Target, a transposase IS111A/IS1328/IS1533 N-terminal domain-containing protein from Lentisphaerota: MPILTRRPVILLAVDAGLRCGLAGYGPEGQLQYYASRHFRNKSVMKKAIFHMLNEFNQLQYLVVEGAGDYALAWEHEAQRRGLTFQWISAETWRKAILLQRERRTGKKAKHHADALAREIIRQHGAKRPTSLRHDVAEAILIGYWATAFLRTGSDRGQAPT

Starting design, a 90-residue minibinder: DPRWEIFFLRFSIRTGVEEVRRQIRKAKNRRARRKARRLLRRVARSKKRQIRRLRRFRRNKRKVRRLARKINRSANKELRRIRKLLRRAS

This is the structural model for those sequences.
């Protein structure tokens, strides 16, 4: 079956806003896709969300960080498509995956998040980026956090506490 | 696989509840905090019960998917309402 070596994504992580980071993860918790998008305004963004999600025909889970109306736009499209939707704050994934010393200041948290995101890209064999915008780095970390249970094959049946 | 949908749903609800619980701990308005805590306990208990019942249909992929989507939508709506209540009171 020629599936789809091109974006077998079941989870999409989004750092929402007019400047938007995206990261897609496969069924074994592997990074398969990342991108940055810039939308001129909210109307353009809503149309783009529709078209972008059409490209992920195996998508089951949408995890979004972001403010108010931007996050709601993603949630509304997830609802239309029957995706499981999760809103999160930056504190949630930072607390789970950065060491306390790495997140003492905003500058340190940004630096260590960017470094960890580059390591994830390297480990998952994705193309080496010429540059990595911070919104993409955050999306990668959101998805990495959200897919942690997928990377332990023996734990797929366990519920989180 | 219906087990994936149940796990994602549980993870989503657990995470959303913890988000609100953290925001309650930071809230300064005592009346808003008490109300939010009461509402949050009700949401958490109701959704935990609904998920337990959902496991009875694990062999019916369509039914699990449909019900999981409904539970997720309802949970997100209720949790967003609580976050808004805390925001307005601050």
């Amino acid at each position: 079956m020629p599936i789809l070596t091109r974006r077998p994504v079941i989870l999409l992580a989004v750092d929402a806003g007019l400047r938007c980071g995206l990261a897609g993860y496969g069924p074994e918790g592997q990074l398969q896709y990342y991108a940055s998008r810039h939308f001129r305004n909210k109307s353009v963004m809503k149309k783009a969300i529709f078209h972008m999600l059409n490209e992920f025909n195996q998508l089951q889970y949408l995890v979004v960080e972001g403010a108010g109306d931007y996050a709601l736009a993603w949630e509304h499209e997830a609802q239309r498509r029957g995706l499981t939707f999760q809103w999160i704050s930056a504190e949630t994934w930072r607390k789970a995956i950065l060491l306390q010393r790495e997140r003492r200041t905003g500058k340190k948290a940004k630096h260590h998040a960017d470094a960890l995101a580059r390591e994830i890209i390297r480990q998952h064999g994705a193309k080496r980026p010429t540059s990595l915008r911070h919104d993409v780095a955050e999306a990668i970390l959101i998805g990495y956090w959200a897919t942690a249970f997928l990377r332990t094959g023996s734990d797929r049946g366990q519920a989180p506490t | 696989d219906p087990r994936w949908e149940i796990f994602f749903l549980r993870f989503s609800i657990r995470t959303g509840v913890e988000e609100v619980r953290r925001q309650i701990r930071k809230a300064k308005n005592r009346r808003a905090r008490r109300k939010a805590r009461r509402l949050l306990r009700r949401v958490a208990r109701s959704k935990k019960r609904q998920i337990r019942r959902l496991r009875r249909f694990r062999r019916n992929k369509r039914k699990v998917r449909r019900l999981a989507r409904k539970i997720n939508r309802s949970a997100n709506k209720e949790l967003r309402r609580i976050r808004k209540l805390l925001r307005r009171a601050s």

The binder's first and third helices lie against target strands carrying Tyr61 and Thr84 to Ile88, beside helices carrying Glu91, Thr92 and Trp145 to Leu150. All structures and binding changes here are computed, and none is confirmed by measurement. Each trial makes substitutions in the baseline, the best binder so far.

## Trial 1

Q: Phe8 packs against target Tyr61 and Thr84, and Asn76 hydrogen-bonds to the target's Phe85 backbone. What do Phe8Val and Asn76Tyr do?

A: Predicted binding is much weaker, with no reliable pose. Lost aromatic packing or a lost hydrogen bond could be responsible.

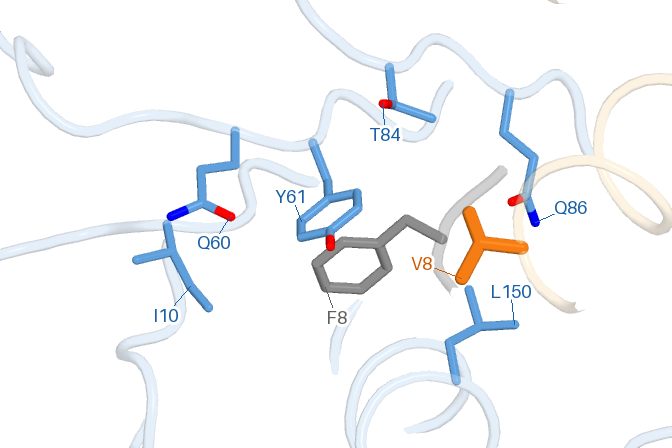
Phe8Val near target Tyr61 and Thr84, with the old side chain gray, the new one orange and target residues blue. Each close-up shows one of several predicted models, with close polar atoms joined by dashes; the text follows the consensus of the predictions, so the two can differ.

## Trial 2

Q: Thr15 rests on target Gln86 and Trp145. How does Thr15Ala fare?

A: It is expected to reduce affinity, and the binder's placement becomes uncertain. Alanine is probably too small to fill this space.

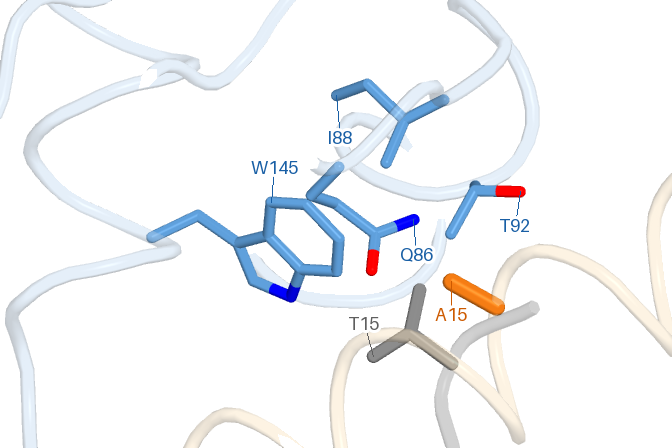
Thr15Ala near target Gln86 and Trp145.

## Trial 3

Q: Pro2 has no steady contact, while Phe7 lies against the target's tail, Arg156 to Ala159. What follows from Pro2Val and Phe7Met?

A: The calculation favors the pair, which enters the baseline. Val2 stays uninvolved and Met7 only grazes target Phe149, so the contacts leave the gain unexplained.

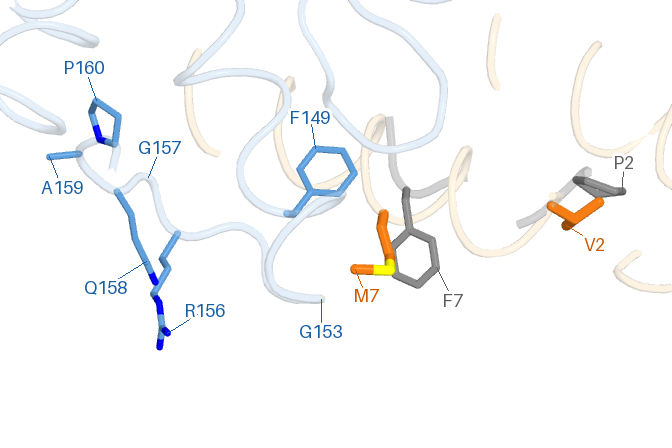
Phe7Met and Pro2Val, with target Phe149 and Arg156 to Ala159.

## Trial 4

Q: Glu19 packs on target Trp87 and hydrogen-bonds to Ser89 and Thr92; Lys26 forms a salt bridge with target Glu91. What about Glu19Thr with Lys26Tyr?

A: The pair is strongly disfavored by the calculation, and no dependable pose emerges. Threonine lacks glutamate's reach and tyrosine lacks lysine's charge, so either may contribute.

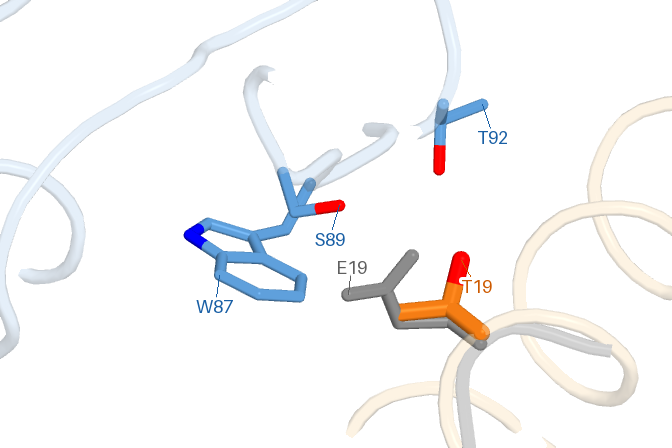
Glu19Thr with target Trp87, Ser89 and Thr92.

## Trial 5

Q: Arg22 forms a salt bridge with target Glu91 but sits near the like-charged Lys95; Arg55 has no steady contact. What do Arg22Ser and Arg55Lys do?

A: Predicted binding is about the same, so the baseline stays. Ser22 only brushes Glu91, and Met7 settles onto target Phe149. Relieved repulsion may offset the lost bridge.

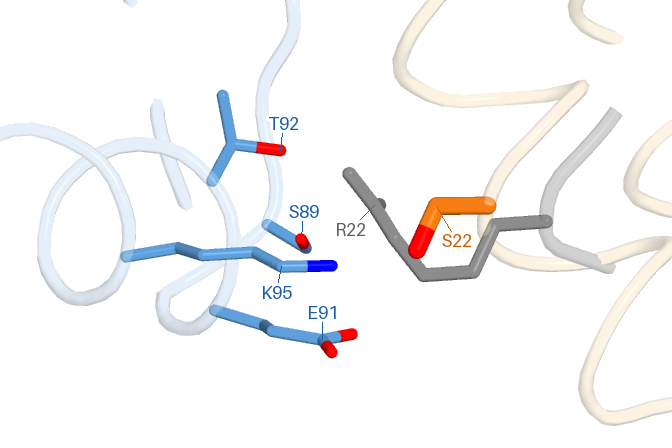
Arg22Ser near target Glu91 and Lys95.

## Trial 6

Q: Glu19 hydrogen-bonds to target Ser89 and Thr92. How does Glu19Asn fare alone?

A: It is expected to reduce affinity sharply, leaving the pose uncertain. Asparagine is polar but shorter and uncharged, which suggests these hydroxyls need glutamate's length, its carboxylate, or both.

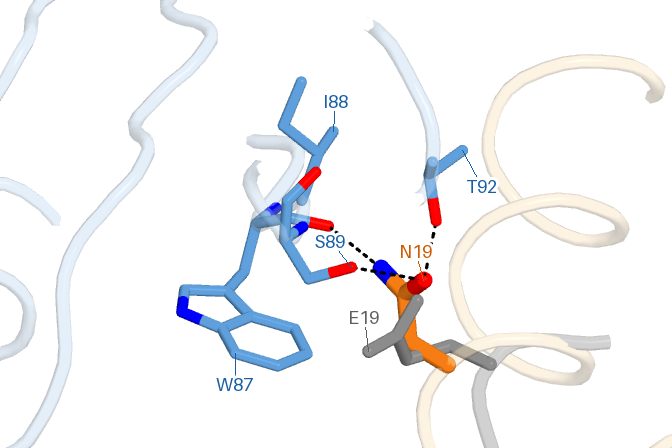
Glu19Asn near target Ser89 and Thr92.

## Trial 7

Q: Trp4 packs against target Ile10, Phe149 and Leu150, and Phe8 against Tyr61 and Phe149. What follows from Trp4Asp and Phe8Tyr?

A: Predicted binding is far weaker. The binder adopts a different pose, with Asp4 bridging to target Lys108 and Tyr8 against His112, Ala115 and Leu116. The original hydrophobic patch probably accommodates the added charge or hydroxyl poorly.

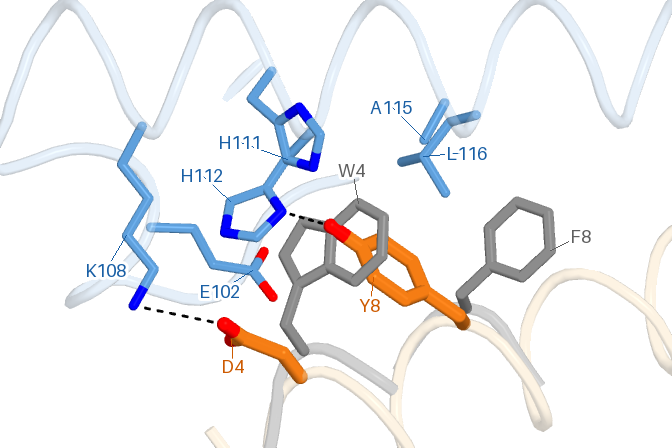
Phe8Tyr and Trp4Asp, with target Lys108, His112, Ala115 and Leu116.

## Trial 8

Q: Ser12 sits against target Gln86, and Glu19 bonds to target Ser89 and Thr92. What about Ser12Trp with Glu19Trp?

A: The calculation strongly disfavors them and finds no trustworthy pose. The large rings may crowd the interface, though losing glutamate's hydrogen bonds could suffice.

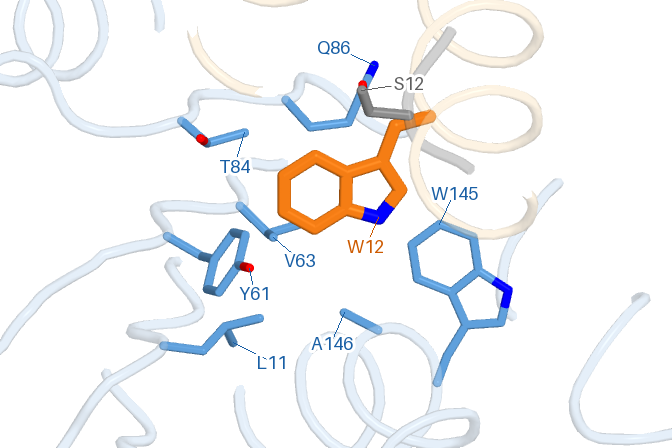
Ser12Trp near target Tyr61, Thr84 and Gln86.

## Trial 9

Q: Arg83, in the binder's third helix, packs on target Trp87. What does Arg83Ile do?

A: Predicted binding is much weaker, and the placement is unreliable. Arginine can lay its long, positively charged side chain across an aromatic ring, which short, branched isoleucine probably cannot mimic.

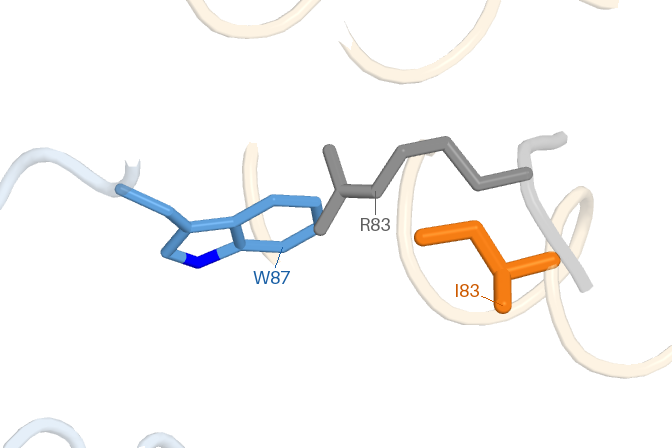
Arg83Ile beside target Trp87.

## Trial 10

Q: Phe11 packs against target Trp145; Asn72 touches target Thr84 and bonds to the Phe85 backbone. How do Phe11Gln and Asn72Gln fare?

A: Together they are expected to reduce affinity. Gln11 hydrogen-bonds to the target's Ala146 backbone, and Gln72 keeps Thr84 while bonding to Gln86. These bonds may not repay the lost aromatic packing and Phe85 bond.

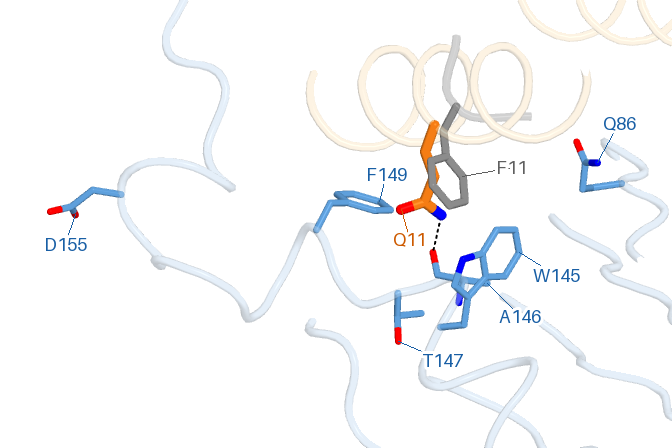
Phe11Gln near target Trp145 and Ala146.

## Trial 11

Q: Phe8 lies against target Tyr61 and Phe149, while Arg14 has no steady contact. What follows from Phe8Met and Arg14Lys?

A: The pair is heavily disfavored by the calculation. Met8 touches target Tyr61 and Ala146, and Lys14 finds no steady partner. Thr15 loses target Trp145, Glu19 loses Thr92, and Lys26 loses Glu91. Phenylalanine's rigid ring may help seat the whole helix, though the substitutions are not tested separately.

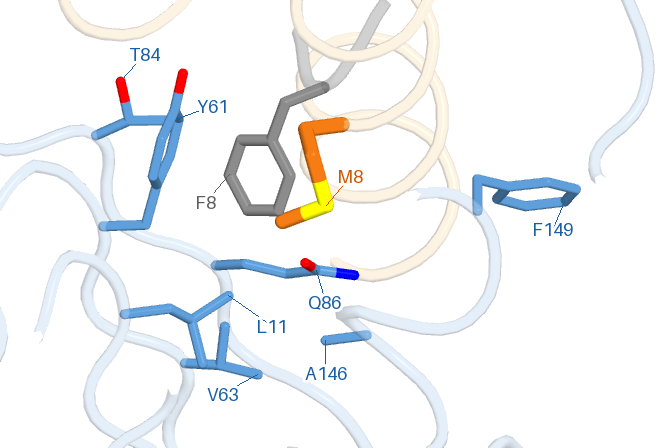
Phe8Met near target Tyr61, Ala146 and Phe149.

## Trial 12

Q: Arg14 makes no lasting contact with the target. What does Arg14His do alone?

A: Predicted binding is stronger, and His14 joins the baseline. It packs against target Trp145, Phe149 and Ala159, its compact ring apparently suiting the aromatic surface. The pose shifts: Trp4 gains target Leu11 and the Pro27 backbone, and Glu5's backbone bonds to Tyr61, while Arg69 and Asn72 lose target Gly82 and Thr84, respectively.

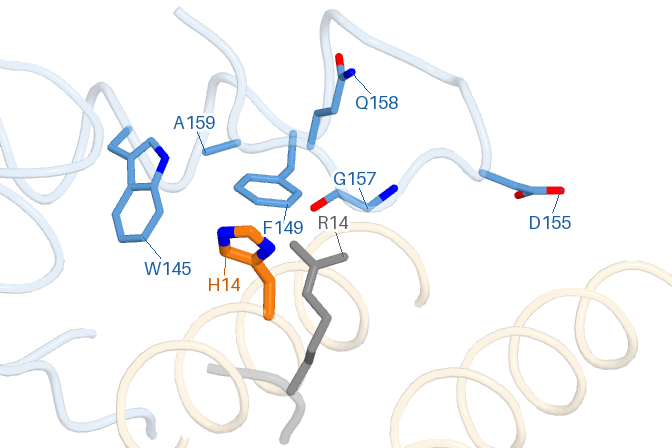
Arg14His near target Trp145, Phe149 and Ala159.

## Trial 13

Q: Gly16 has no steady contact, and Arg22 forms a salt bridge with target Glu91. What about Gly16Ser with Arg22Ala?

A: They are expected to enhance affinity, and both enter the baseline. Ser16 hydrogen-bonds to target Gln86, Ala22 only skims Glu91, and Glu5 adds contacts with target Tyr61. The new bond may help, as may both residues' greater helix propensity than glycine gives alone at position 16, but neither substitution is isolated.

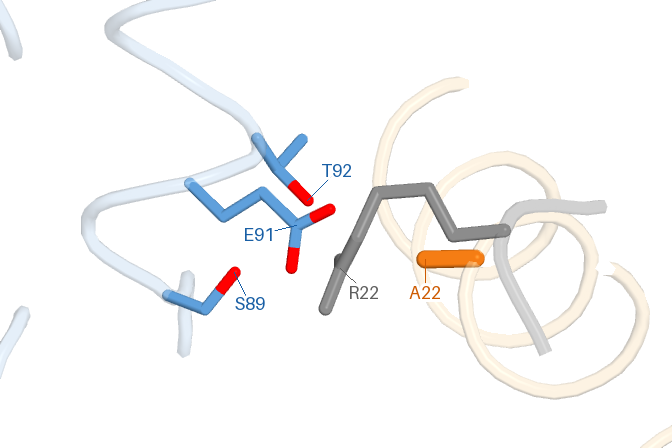
Arg22Ala near target Glu91.

## Trial 14

Q: Arg3 grazes target Pro27 and Leu150; Glu5 packs on and hydrogen-bonds to target Tyr61. How do Arg3Gln and Glu5Asp fare?

A: Predicted affinity is essentially unchanged, and the baseline stands. Gln3 brushes Leu150, while Asp5 loses the packing but keeps the hydrogen bonds, which may matter more.

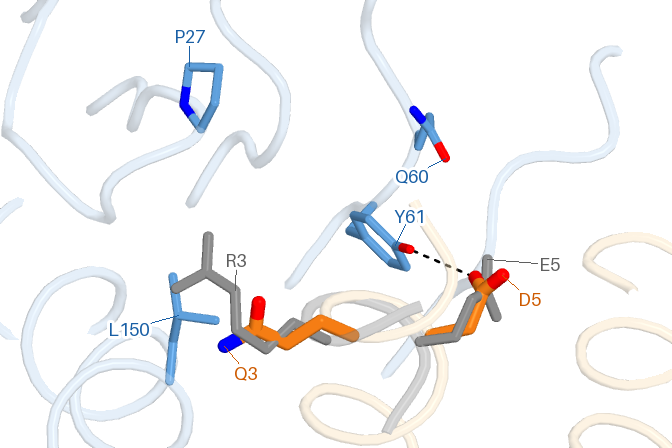
Glu5Asp and Arg3Gln, with target Pro27, Tyr61 and Leu150.

## Trial 15

Q: Trp4 contacts target Ile10, Leu11, Pro27, Tyr61 and Leu150, and Glu19 bonds to target Ser89 and Thr92. What do Trp4Leu and Glu19Asn do?

A: The calculation strongly disfavors the pair. The pose shifts, Leu4 loses Leu11 and Pro27, and Asn19 keeps Trp87 and Thr92 but loses Ser89. Glu19Asn is costly alone in trial 6, so leucine's share is unclear.

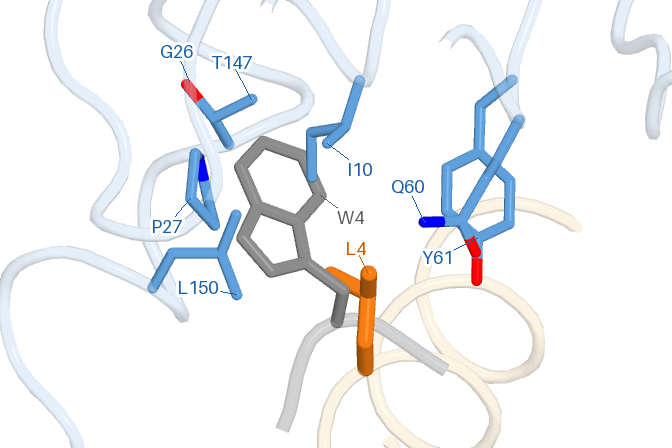
Trp4Leu near target Ile10, Pro27, Tyr61 and Leu150.

## Trial 16

Q: Arg3 lightly touches target Pro27 and Leu150. What follows from Arg3Ala?

A: Predicted binding hardly changes, so the baseline is kept. Ala3 still grazes Leu150, suggesting a peripheral position.

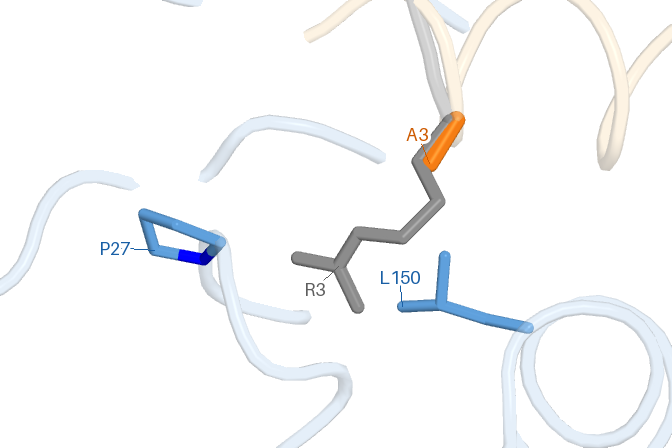
Arg3Ala near target Pro27 and Leu150.

## What the predictions favor

The best design comes from trial 13 and carries Pro2Val, Phe7Met, Arg14His, Gly16Ser and Arg22Ala. Its interface is modelled with confidence, and its predicted binding is far stronger than the starting design's.

Its sequence: DVRWEIMFLRFSIHTSVEEVRAQIRKAKNRRARRKARRLLRRVARSKKRQIRRLRRFRRNKRKVRRLARKINRSANKELRRIRKLLRRAS

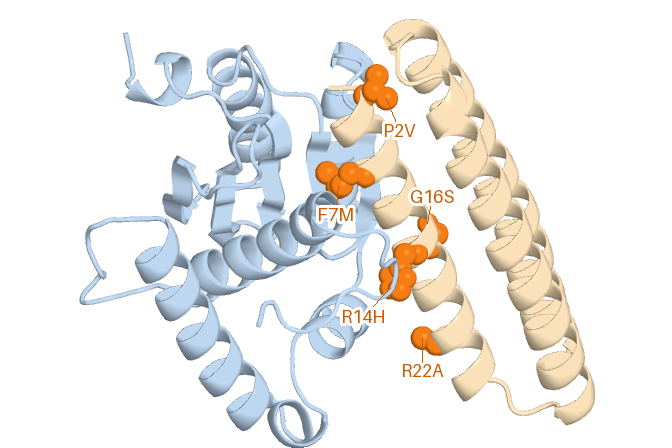
The final complex, with the target pale blue, the binder pale orange and side chains that differ from the start as orange spheres.

The predictions favor a first helix that presents rings to the target's hydrophobic surface: Trp4 against Ile10, Leu11 and Leu150, Phe8 against Tyr61 and Val63, and Phe11 and His14 against Trp145 and Phe149. Only His14 has support from a single substitution; the other rings change only within disfavored pairs.

Further along, they favor small polar side chains, Ser12, Thr15 and Ser16, around target Gln86, and glutamate at position 19 to reach target Ser89 and Thr92. Binder positions 3 and 22 tolerate small residues, and position 5 accepts either acid.

The calculations argue against replacing Glu19, trimming Thr15 to alanine, or making the aromatic positions smaller or more polar. Arg83 is also worth keeping over isoleucine, although its contact with target Trp87 is not prominent in the final model.